Q: How does an antibody grip a surface where loops crowded with aspartates lie beside strands bearing both charged and hydrophobic side chains? Any carboxylate it buries gives up water and needs other partners. That is the problem posed by the molybdopterin synthase sulfur carrier subunit from Halobacteriales.

The target sequence is: MTVEWRLFADLAERAGQRRVSVRVEPTATVGDALAALFEACPALRERGLDDDSSAVRDSVTVLCDGDPAATDDPVDDADELALLPPASGG

The starting antibody Fv is: VH: QVQLVQSGAEVKKPGASVKVSCKAFGYTFTSYYIHWVRQAPGQGLEWVGWINLKSGKTNYAQKFQGRVTMTRDTSISTAYMELSRLRSDDTAVYYCARGKGDATTLKIWGQGTMVTVSS VL: DIQMTQSPSSVSASVGDRVTIACRASESIDYLFNWYQQRPGKAPQLLIYATSILMSGVPSRFSGSGSGTDFTLTINSLQPEDFATYYCQQYHNGRATFGGGTKLEIK

Predicted complex (target, then binder):
């Protein structure tokens, strides 16, 4: 299935685009969709992943249909995914 | 296609109970929450509560504590809201909506179920 | 529970006008603040999430802003399809509250 990432602020600038479509398995998680995003836009890896652990940085926020999402959360093609810096610097 | 389809309109007398159903299509039912929101004629939206469809855990708005019960049947991908001891000011359209986890941003809504309470 | 005070309760405006709708929370809330549009006889539709992010397909004449206790929805250059009722919504401690709504009517 195909899911779309919306990118904001410096994330959009690093990727060179504000929207990125990725293909994932029908049973995908948010983590799978993030991995696909970083494959499509390697310039995002440094900003989005912790250098030492490859875990998602606390300085980015993932929203799924407007709500904060964990990497283990499910995703489907009806979901709108967004990657943004946290409003509070979090 | 992801959608929520609700049961039909109900007419009830004061003191009765009503049970509204919400059937989910096109996604893994237990991976999401169902929220219930009502709207009296000519009035605003009022959040009633949510149910975690995996665990069955619920969280109700204070106004409805003791009168509302939310349940689900995972075998048929259906959530239910039962409101007891009905009175005329419970007359409203009752919506179900899909929520991600325990979050409250509501993108996917059912069509609504009119519940009329009259003597 | 947090109380949401939405104002005005109704507004009469013309096509091309600019309208601002406000919501005030009884205590400070984070960025998880939403706006919904509801047409007569229809379920509400999510318009804006996370204070300022437009849902895909929502025209750029809509904007949201705010922080703390004060949040606004602005509609620039109203179109005929914008005459509807608008609701704000916040989320706090697993519980949600809607504002009282603003009915936007054609003048």
């Amino acid at each position: 299935m195909t899911v779309e990432w919306r990118l904001f602020a410096d994330l959009a600038e690093r990727a060179g685009q504000r929207r990125v479509s990725v293909r994932v398995e029908p049973t995908a998680t948010v983590g799978d969709a993030l991995a696909a995003l970083f494959e499509a836009c390697p310039a995002l890896r440094e900003r989005g992943l912790d250098d030492d652990s490859s875990a998602v940085r606390d300085s980015v926020t993932v929203l799924c249909d407007g709500d904060p999402a964990a990497t283990d959360d499910p995703v489907d093609d009806a979901d709108e995914l967004a990657l943004l810096p946290p409003a509070s610097g979090g | 296609q992801v959608q929520l389809v609700q049961s039909g309109a109900e007419v009830k007398k004061p003191g009765a109970s009503v049970k509204v159903s919400c059937k989910a299509f096109g996604y893994t039912f237990t991976s999401y929450y169902i929220h219930w929101v009502r709207q009296a004629p000519g009035q605003g939206l009022e959040w009633v509560g949510w149910i975690n469809l995996k665990s069955g855990k619920t969280n109700y708005a204070q106004k409805f504590q003791g009168r509302v019960t939310m349940t689900r049947d995972t075998s048929i991908s259906t959530a239910y809201m039962e409101l007891s001891r009905l009175r005329s000011d419970d007359t409203a359209v009752y919506y179900c909506a899909r929520g991600k986890g325990d979050a409250t941003t509501l993108k996917i809504w059912g069509q609504g179920t009119m519940v009329t309470v009259s003597s | 529970d947090i109380q949401m005070t939405q104002s005005p309760s109704s507004v009469s405006a013309s096509v091309g006008d600019r309208v601002t709708i406000a919501c005030r929370a009884s205590e400070s809330i984070d960025y998880l603040f939403n706006w919904y549009q509801q047409r007569p006889g229809k379920a509400p539709q999510l318009l804006i999430y996370a204070t300022s992010i437009l849902m895909s397909g929502v025209p750029s004449r809509f904007s949201g802003s705010g922080s703390g206790t004060d949040f606004t929805l602005t509609i620039n250059s109203l179109q005929p399809e914008d005459f509807a009722t608008y609701y704000c919504q916040q989320y706090h401690n697993g519980r949600a509250t809607f504002g009282g709504g603003t009915k936007l009517e054609i003048k």

A: The structures and binding effects discussed here are all computed predictions, and none is measured. Antibody residues take H: or L: for the heavy or light chain, while target residues have no prefix. Numbering runs sequentially along each chain. Each step mutates the best design so far, the incumbent, and is compared with it.

Q: What happens with H:T105S in CDR-H3 together with L:Y49R in the light framework?

A: The pair ranks far lower than the start. H:Thr105 lies against Gly66 and hydrogen-bonds to Asp67, while L:Tyr49 rests on Leu63, Gly66 and Glu80 and hydrogen-bonds to Arg6 and Glu80. The variant cannot be placed reliably, so its contacts are unknown. Losing either the threonine methyl or the aromatic ring could matter, and this step cannot separate them.

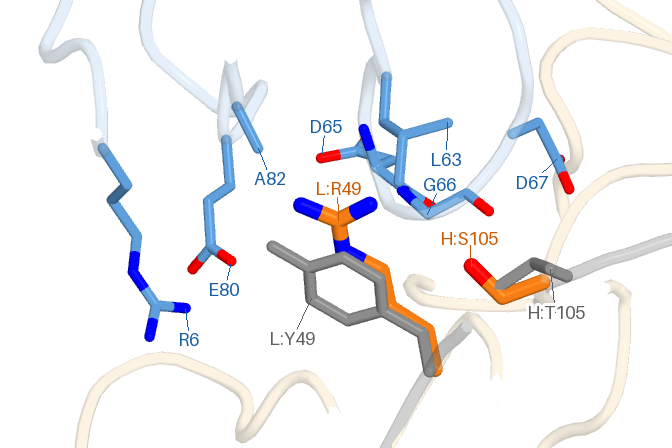
L:Y49R and H:T105S are overlaid on the earlier pose, with old side chains gray, new ones orange, and target residues including Arg6, Leu63, Asp67 and Glu80 blue. In every panel, a dashed line is a polar contact in that particular model; some don't hold up in repeat predictions, and the text doesn't count them.

Q: What about L:L32V in CDR-L1?

A: It comes out behind in the prediction. L:Leu32 sits against Pro68, and the shorter valine may not reach as well, though the variant's placement is too uncertain to show this.

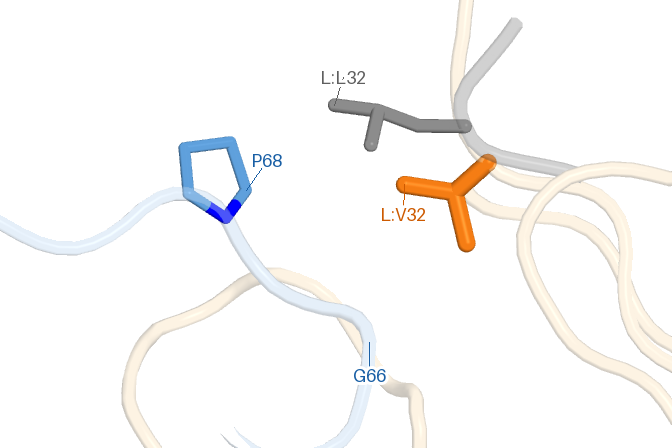
L:L32V is shown with target Gly66 and Pro68.

Q: How does L:M55K in CDR-L2 fare?

A: It ranks higher and becomes the incumbent. Methionine and lysine both only graze Arg6 and Glu80, so direct contacts do not explain the gain. A positive charge may suit Glu80 and the generally acidic surface even without a steady salt bridge.

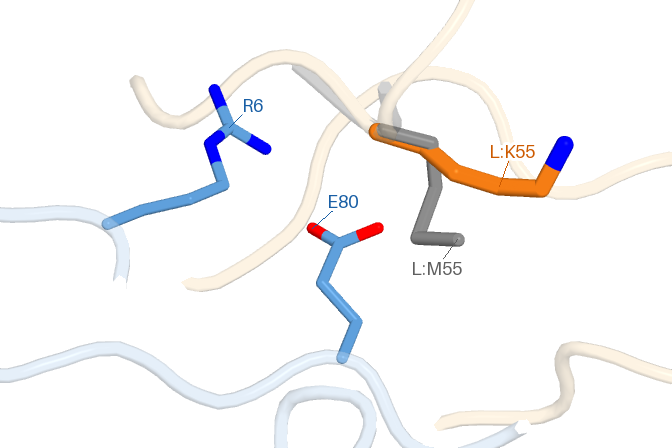
L:M55K appears beside target Arg6 and Glu80.

Q: And H:T104G in CDR-H3?

A: It is predicted to be neutral, so the incumbent stays. Threonine and glycine alike have only marginal contact with Asp67. Nearby H:Gly101 gains a backbone hydrogen bond to that aspartate, but any benefit may be offset by the cost of ordering a more flexible loop.

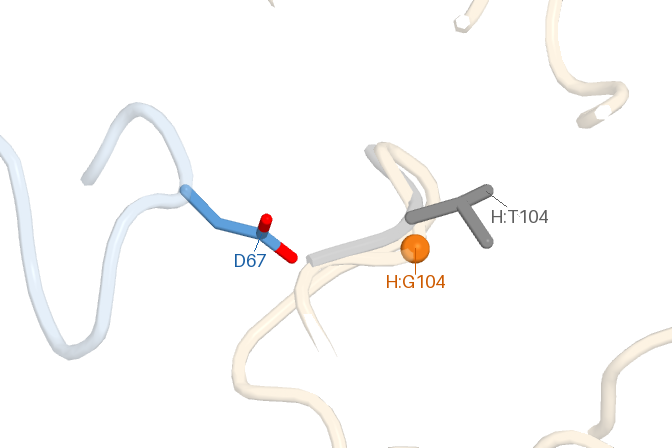
H:T104G is drawn with target Asp67.

Q: What does L:I53W do in CDR-L2?

A: It underperforms in silico by a wide margin. L:Ile53 nestles against Phe8 and Leu84, and tryptophan meets the same residues. However, L:Tyr49 loses its packing against Glu80, and L:Ser56 loses a hydrogen bond to it. The bulky indole probably reaches this hydrophobic patch at the expense of its neighbors' fit.

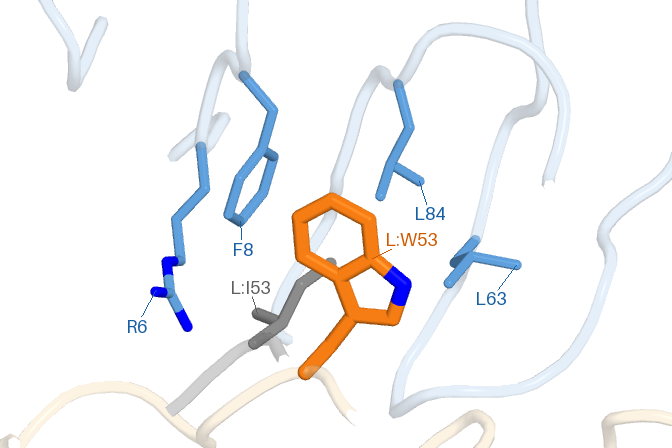
L:I53W is shown among target Arg6, Phe8, Leu63 and Leu84.

Q: Where does the framework mutation L:Y49L rank?

A: Far lower than the incumbent. The tyrosine covers Leu63, Gly66 and Glu80 and hydrogen-bonds to Glu80, whereas the leucine variant has no dependable binding geometry. Leucine is hydrophobic but has neither a flat ring nor a hydroxyl, which suggests that hydrophobicity alone is insufficient here.

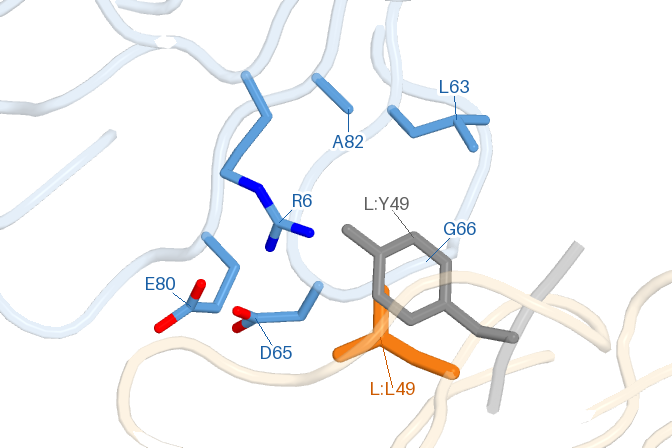
L:Y49L appears with target residues including Arg6, Leu63, Gly66 and Glu80.

Q: How does L:L32V behave now that L:Lys55 is present?

A: It is far inferior by the score. Leucine's packing against Pro68 gives way to glancing contact with Asp67 and Pro68. L:Tyr31 picks up contact with the proline, but H:Thr105 loses its hydrogen bond to the Gly66 backbone. Leucine's extra reach seems to help seat this target loop against both chains.

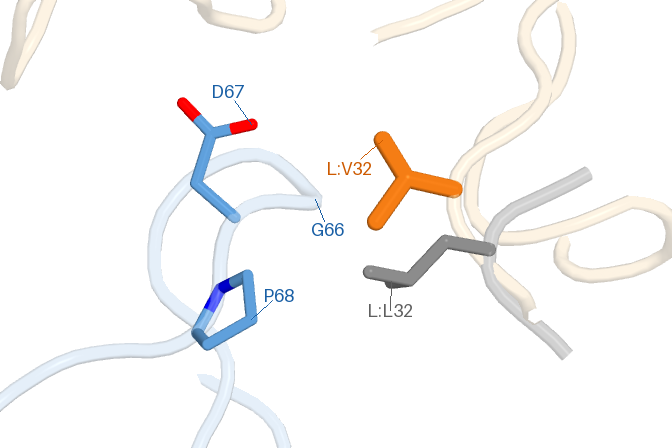
L:L32V is drawn beside target Gly66, Asp67 and Pro68.

Q: What follows from L:K55Q in CDR-L2?

A: It is predicted to be strongly deleterious. Lysine merely brushes Arg6 and Glu80, yet with glutamine the complex has no trustworthy arrangement. Glutamine is polar but uncharged, so the result fits a role for positive charge, although the contacts do not account for so large a drop.

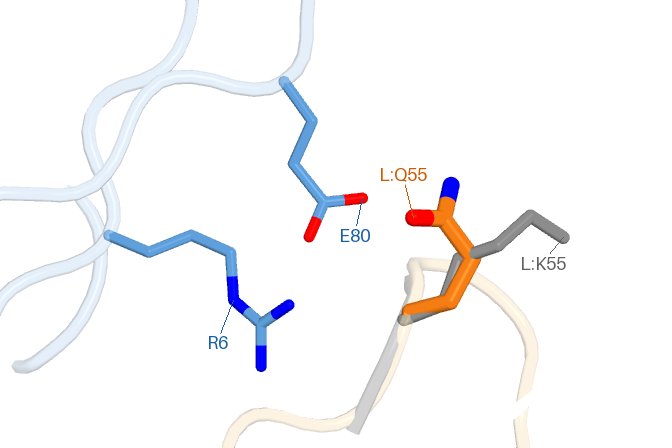
L:K55Q is superimposed on the earlier pose near target Arg6 and Glu80.

Q: Suppose H:T104G in CDR-H3 is combined with L:S56Y in CDR-L2?

A: The combination comes out ahead in the prediction, and both mutations are carried forward. L:Ser56 hydrogen-bonds to Glu80 through its backbone and side chain. Tyrosine keeps the backbone bond, lays its ring against Arg6, Arg19 and Glu80, and reaches Glu4 with a hydrogen bond. L:Tyr49 gains a hydrogen bond to Arg6 while losing its packing against Glu80.

H:Gly104, like the threonine, hardly meets Asp67, and H:Gly101 again gains its backbone bond there. Since H:T104G alone is neutral, the tyrosine's broader coverage is the likelier source of the gain, though the two may cooperate.

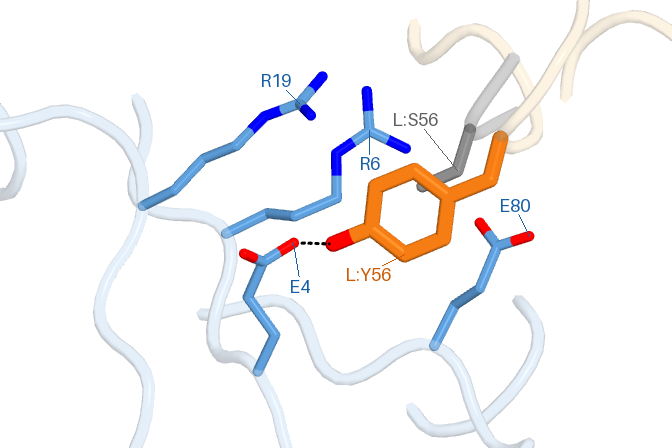
L:S56Y is shown with target Glu4, Arg6, Arg19 and Glu80.

Q: What is the effect of L:L54V, also in CDR-L2?

A: It ranks about level, and the incumbent keeps leucine. Either residue hydrogen-bonds to Arg6 through its backbone, which may explain the tolerance for a different side chain. L:Tyr49 loses its own bond to Arg6 at no evident cost.

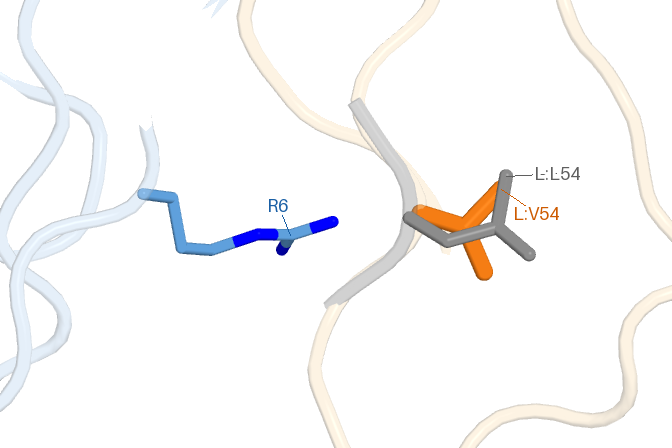
L:L54V appears next to target Arg6.

Q: And H:G99Y in CDR-H3?

A: That step comes out far behind in the prediction. H:Gly99 has no lasting target contact, and the tyrosine variant cannot be positioned with confidence. The glycine lies between H:Arg98 and H:Lys100, which face target aspartates, so a large ring may crowd the loop or disturb the backbone shape that presents those charges.

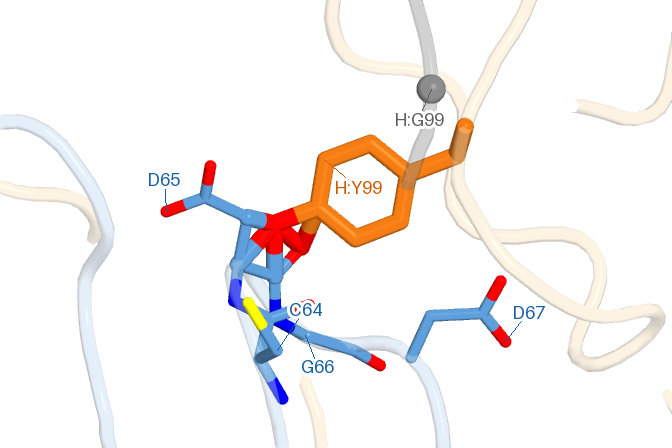
H:G99Y is drawn with target Cys64, Asp65, Gly66 and Asp67.

Q: What if L:K55M restores the starting residue in CDR-L2?

A: The reversion ranks lower, so lysine stays. Its faint contact with Arg6 and Glu80 disappears with methionine. L:Tyr56 loses its backbone bond to Glu80, and L:Tyr49 loses its bond to Arg6 while regaining packing against Glu80. Lysine is thus favored over both uncharged alternatives, consistent with an electrostatic contribution.

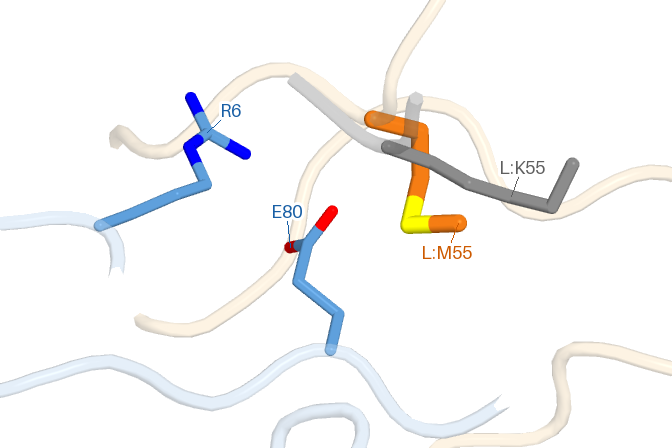
L:K55M is shown alongside target Arg6 and Glu80.

Q: How does the framework mutation L:Y49R do on its own?

A: It underperforms severely in silico. In this incumbent, tyrosine hydrogen-bonds to Arg6 and Glu80 and lies over Leu63 and Gly66, but the arginine variant yields no reliable complex. Arginine could in principle pair with Glu80, though it would also bring positive charge near Arg6. Together with the leucine result, this suggests that the site favors a ring and hydroxyl in combination.

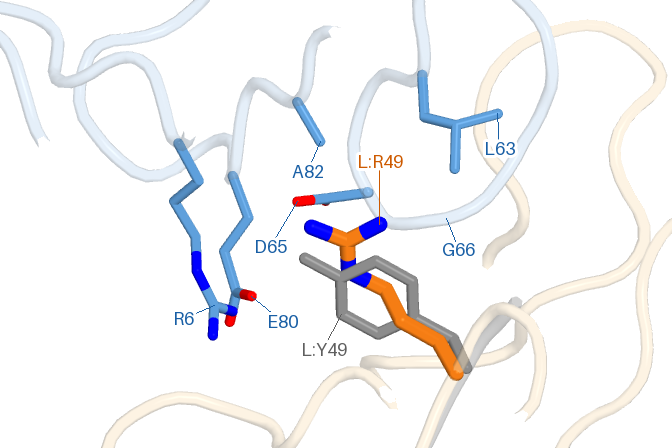
L:Y49R is overlaid on the earlier pose among target residues including Arg6, Leu63, Gly66 and Glu80.

Q: What comes of H:S31H in CDR-H1?

A: It is superior by the score and gives the new incumbent. Serine contacts Pro74, and histidine keeps that contact while also leaning on Asp76 and hydrogen-bonding to it. Around it, H:Tyr32 gains packing against Asp76, H:Lys100 gains a salt bridge to Asp76, and H:Asp102 gains a backbone bond to Asp67. The imidazole plausibly helps by carrying a hydrogen-bond donor farther than serine can.

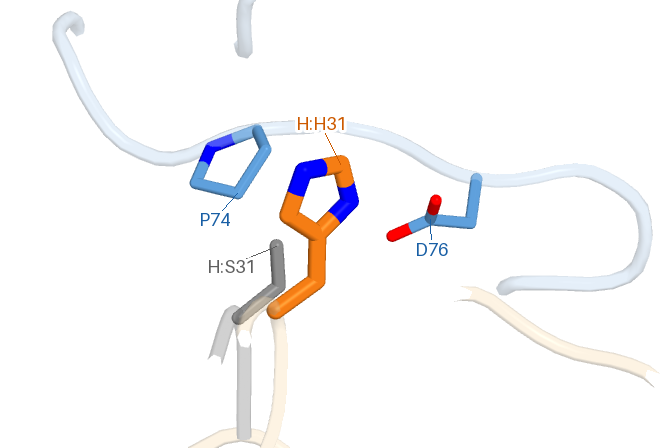
H:S31H appears with target Pro74 and Asp76.

Q: And H:Y32E, next door in CDR-H1?

A: It is predicted to be deleterious. Tyrosine rests against Asp76 and hydrogen-bonds to Asp79, whereas glutamate makes no persistent contact. H:His31 also loses its hold on Asp76, and H:Asp102 its backbone bond to Asp67. New contacts from H:Lys100 to Asp65 and from the H:Gly104 backbone to Asp67 do not make up the difference. Loss of the ring and repulsion between carboxylates are both plausible causes.

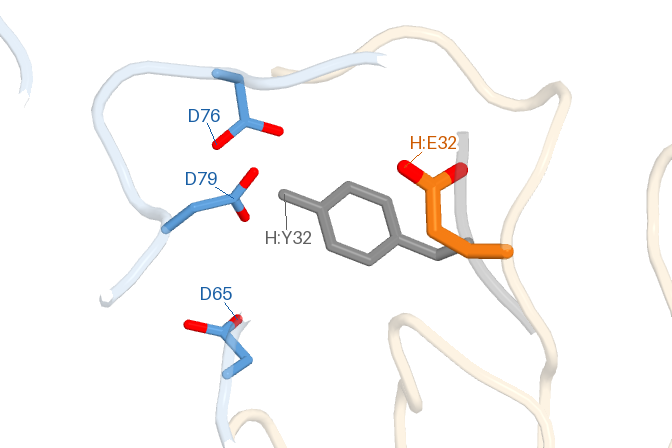
H:Y32E is drawn near target Asp65, Asp76 and Asp79.

Q: How does L:D30G in CDR-L1 compare?

A: It comes out about even and is not kept. Neither residue engages the target steadily, so this negative charge is probably too peripheral for its removal to matter.

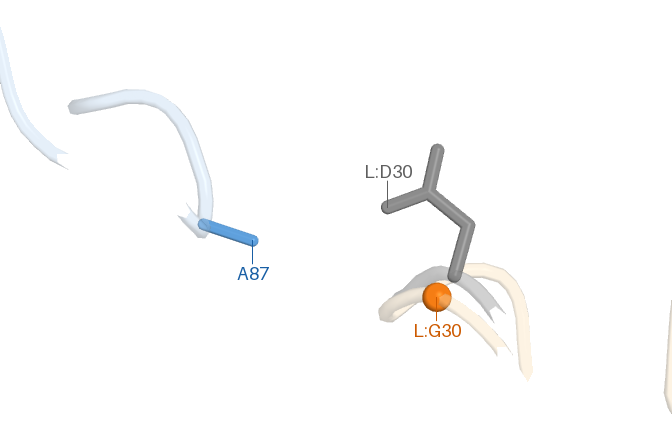
L:D30G is shown with target Ala87.

Q: What about H:D102K in CDR-H3?

A: The charge reversal is predicted to be neutral, leaving the incumbent in place. H:Asp102 bonds to Asp67 through its backbone while holding a like charge close to it. Lysine keeps the bond and removes that apparent repulsion, but forms no salt bridge. Solvent may screen the side chains enough that charge counts for little.

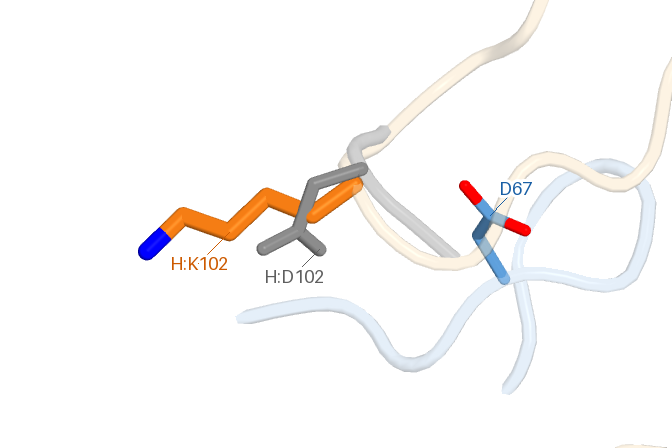
H:D102K appears beside target Asp67.

Q: And H:D102R at the same position?

A: It ranks about the same as the incumbent, so aspartate stays. Arginine removes the like charge but only skims Asp67, without the backbone bond. Neither positive residue helps, which suggests that mere proximity to an acidic residue does not ensure a useful pairing.

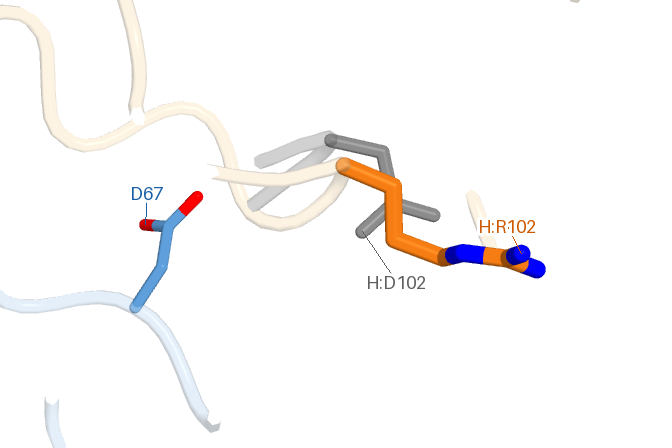
H:D102R is drawn with target Asp67.

Q: Which design stands highest overall?

A: The one carrying L:M55K, H:T104G, L:S56Y and H:S31H. It ranks far higher than the start, and its interface is predicted with confidence.

Its sequence is: VH: QVQLVQSGAEVKKPGASVKVSCKAFGYTFTHYYIHWVRQAPGQGLEWVGWINLKSGKTNYAQKFQGRVTMTRDTSISTAYMELSRLRSDDTAVYYCARGKGDAGTLKIWGQGTMVTVSS VL: DIQMTQSPSSVSASVGDRVTIACRASESIDYLFNWYQQRPGKAPQLLIYATSILKYGVPSRFSGSGSGTDFTLTINSLQPEDFATYYCQQYHNGRATFGGGTKLEIK

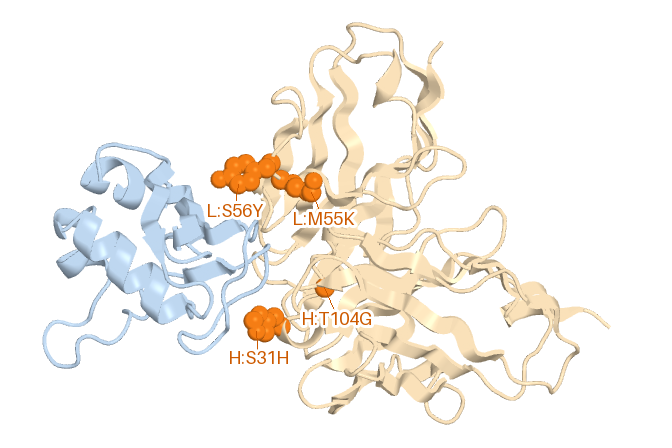
The whole final complex is shown with the target pale blue, the antibody pale orange, and side chains that differ from the start as orange spheres.

Q: What does this target want from a binder?

A: Along the acidic loops, the predictions favor well-placed positive charges and hydrogen-bond donors. H:Arg98 pairs with Asp65, H:Lys100 with Asp76 and Asp79, and H:Lys107 with Asp65 and Glu80, though no step varies those positions. The CDR-H3 backbone and H:Thr105 hold Asp67, while the polar rings of H:His31 and H:Tyr32 engage Pro74, Asp76 and Asp79.

Toward the strands, they favor tyrosines that both pack and hydrogen-bond: L:Tyr49 by Gly66 and Glu80, and probably L:Tyr56 across Glu4, Arg6 and Glu80, with positive L:Lys55 nearby. Medium-sized aliphatic side chains suit the hydrophobic spots, with L:Leu32 on Pro68 and L:Ile53 on Phe8.

The predictions disfavor replacing L:Tyr49, shortening L:Leu32, removing the charge of L:Lys55, putting large rings in place of L:Ile53 or H:Gly99, and making H:Tyr32 acidic. They are largely indifferent to the substitutions at L:Asp30, L:Leu54 and H:Asp102, where contact is absent or runs mainly through the backbone.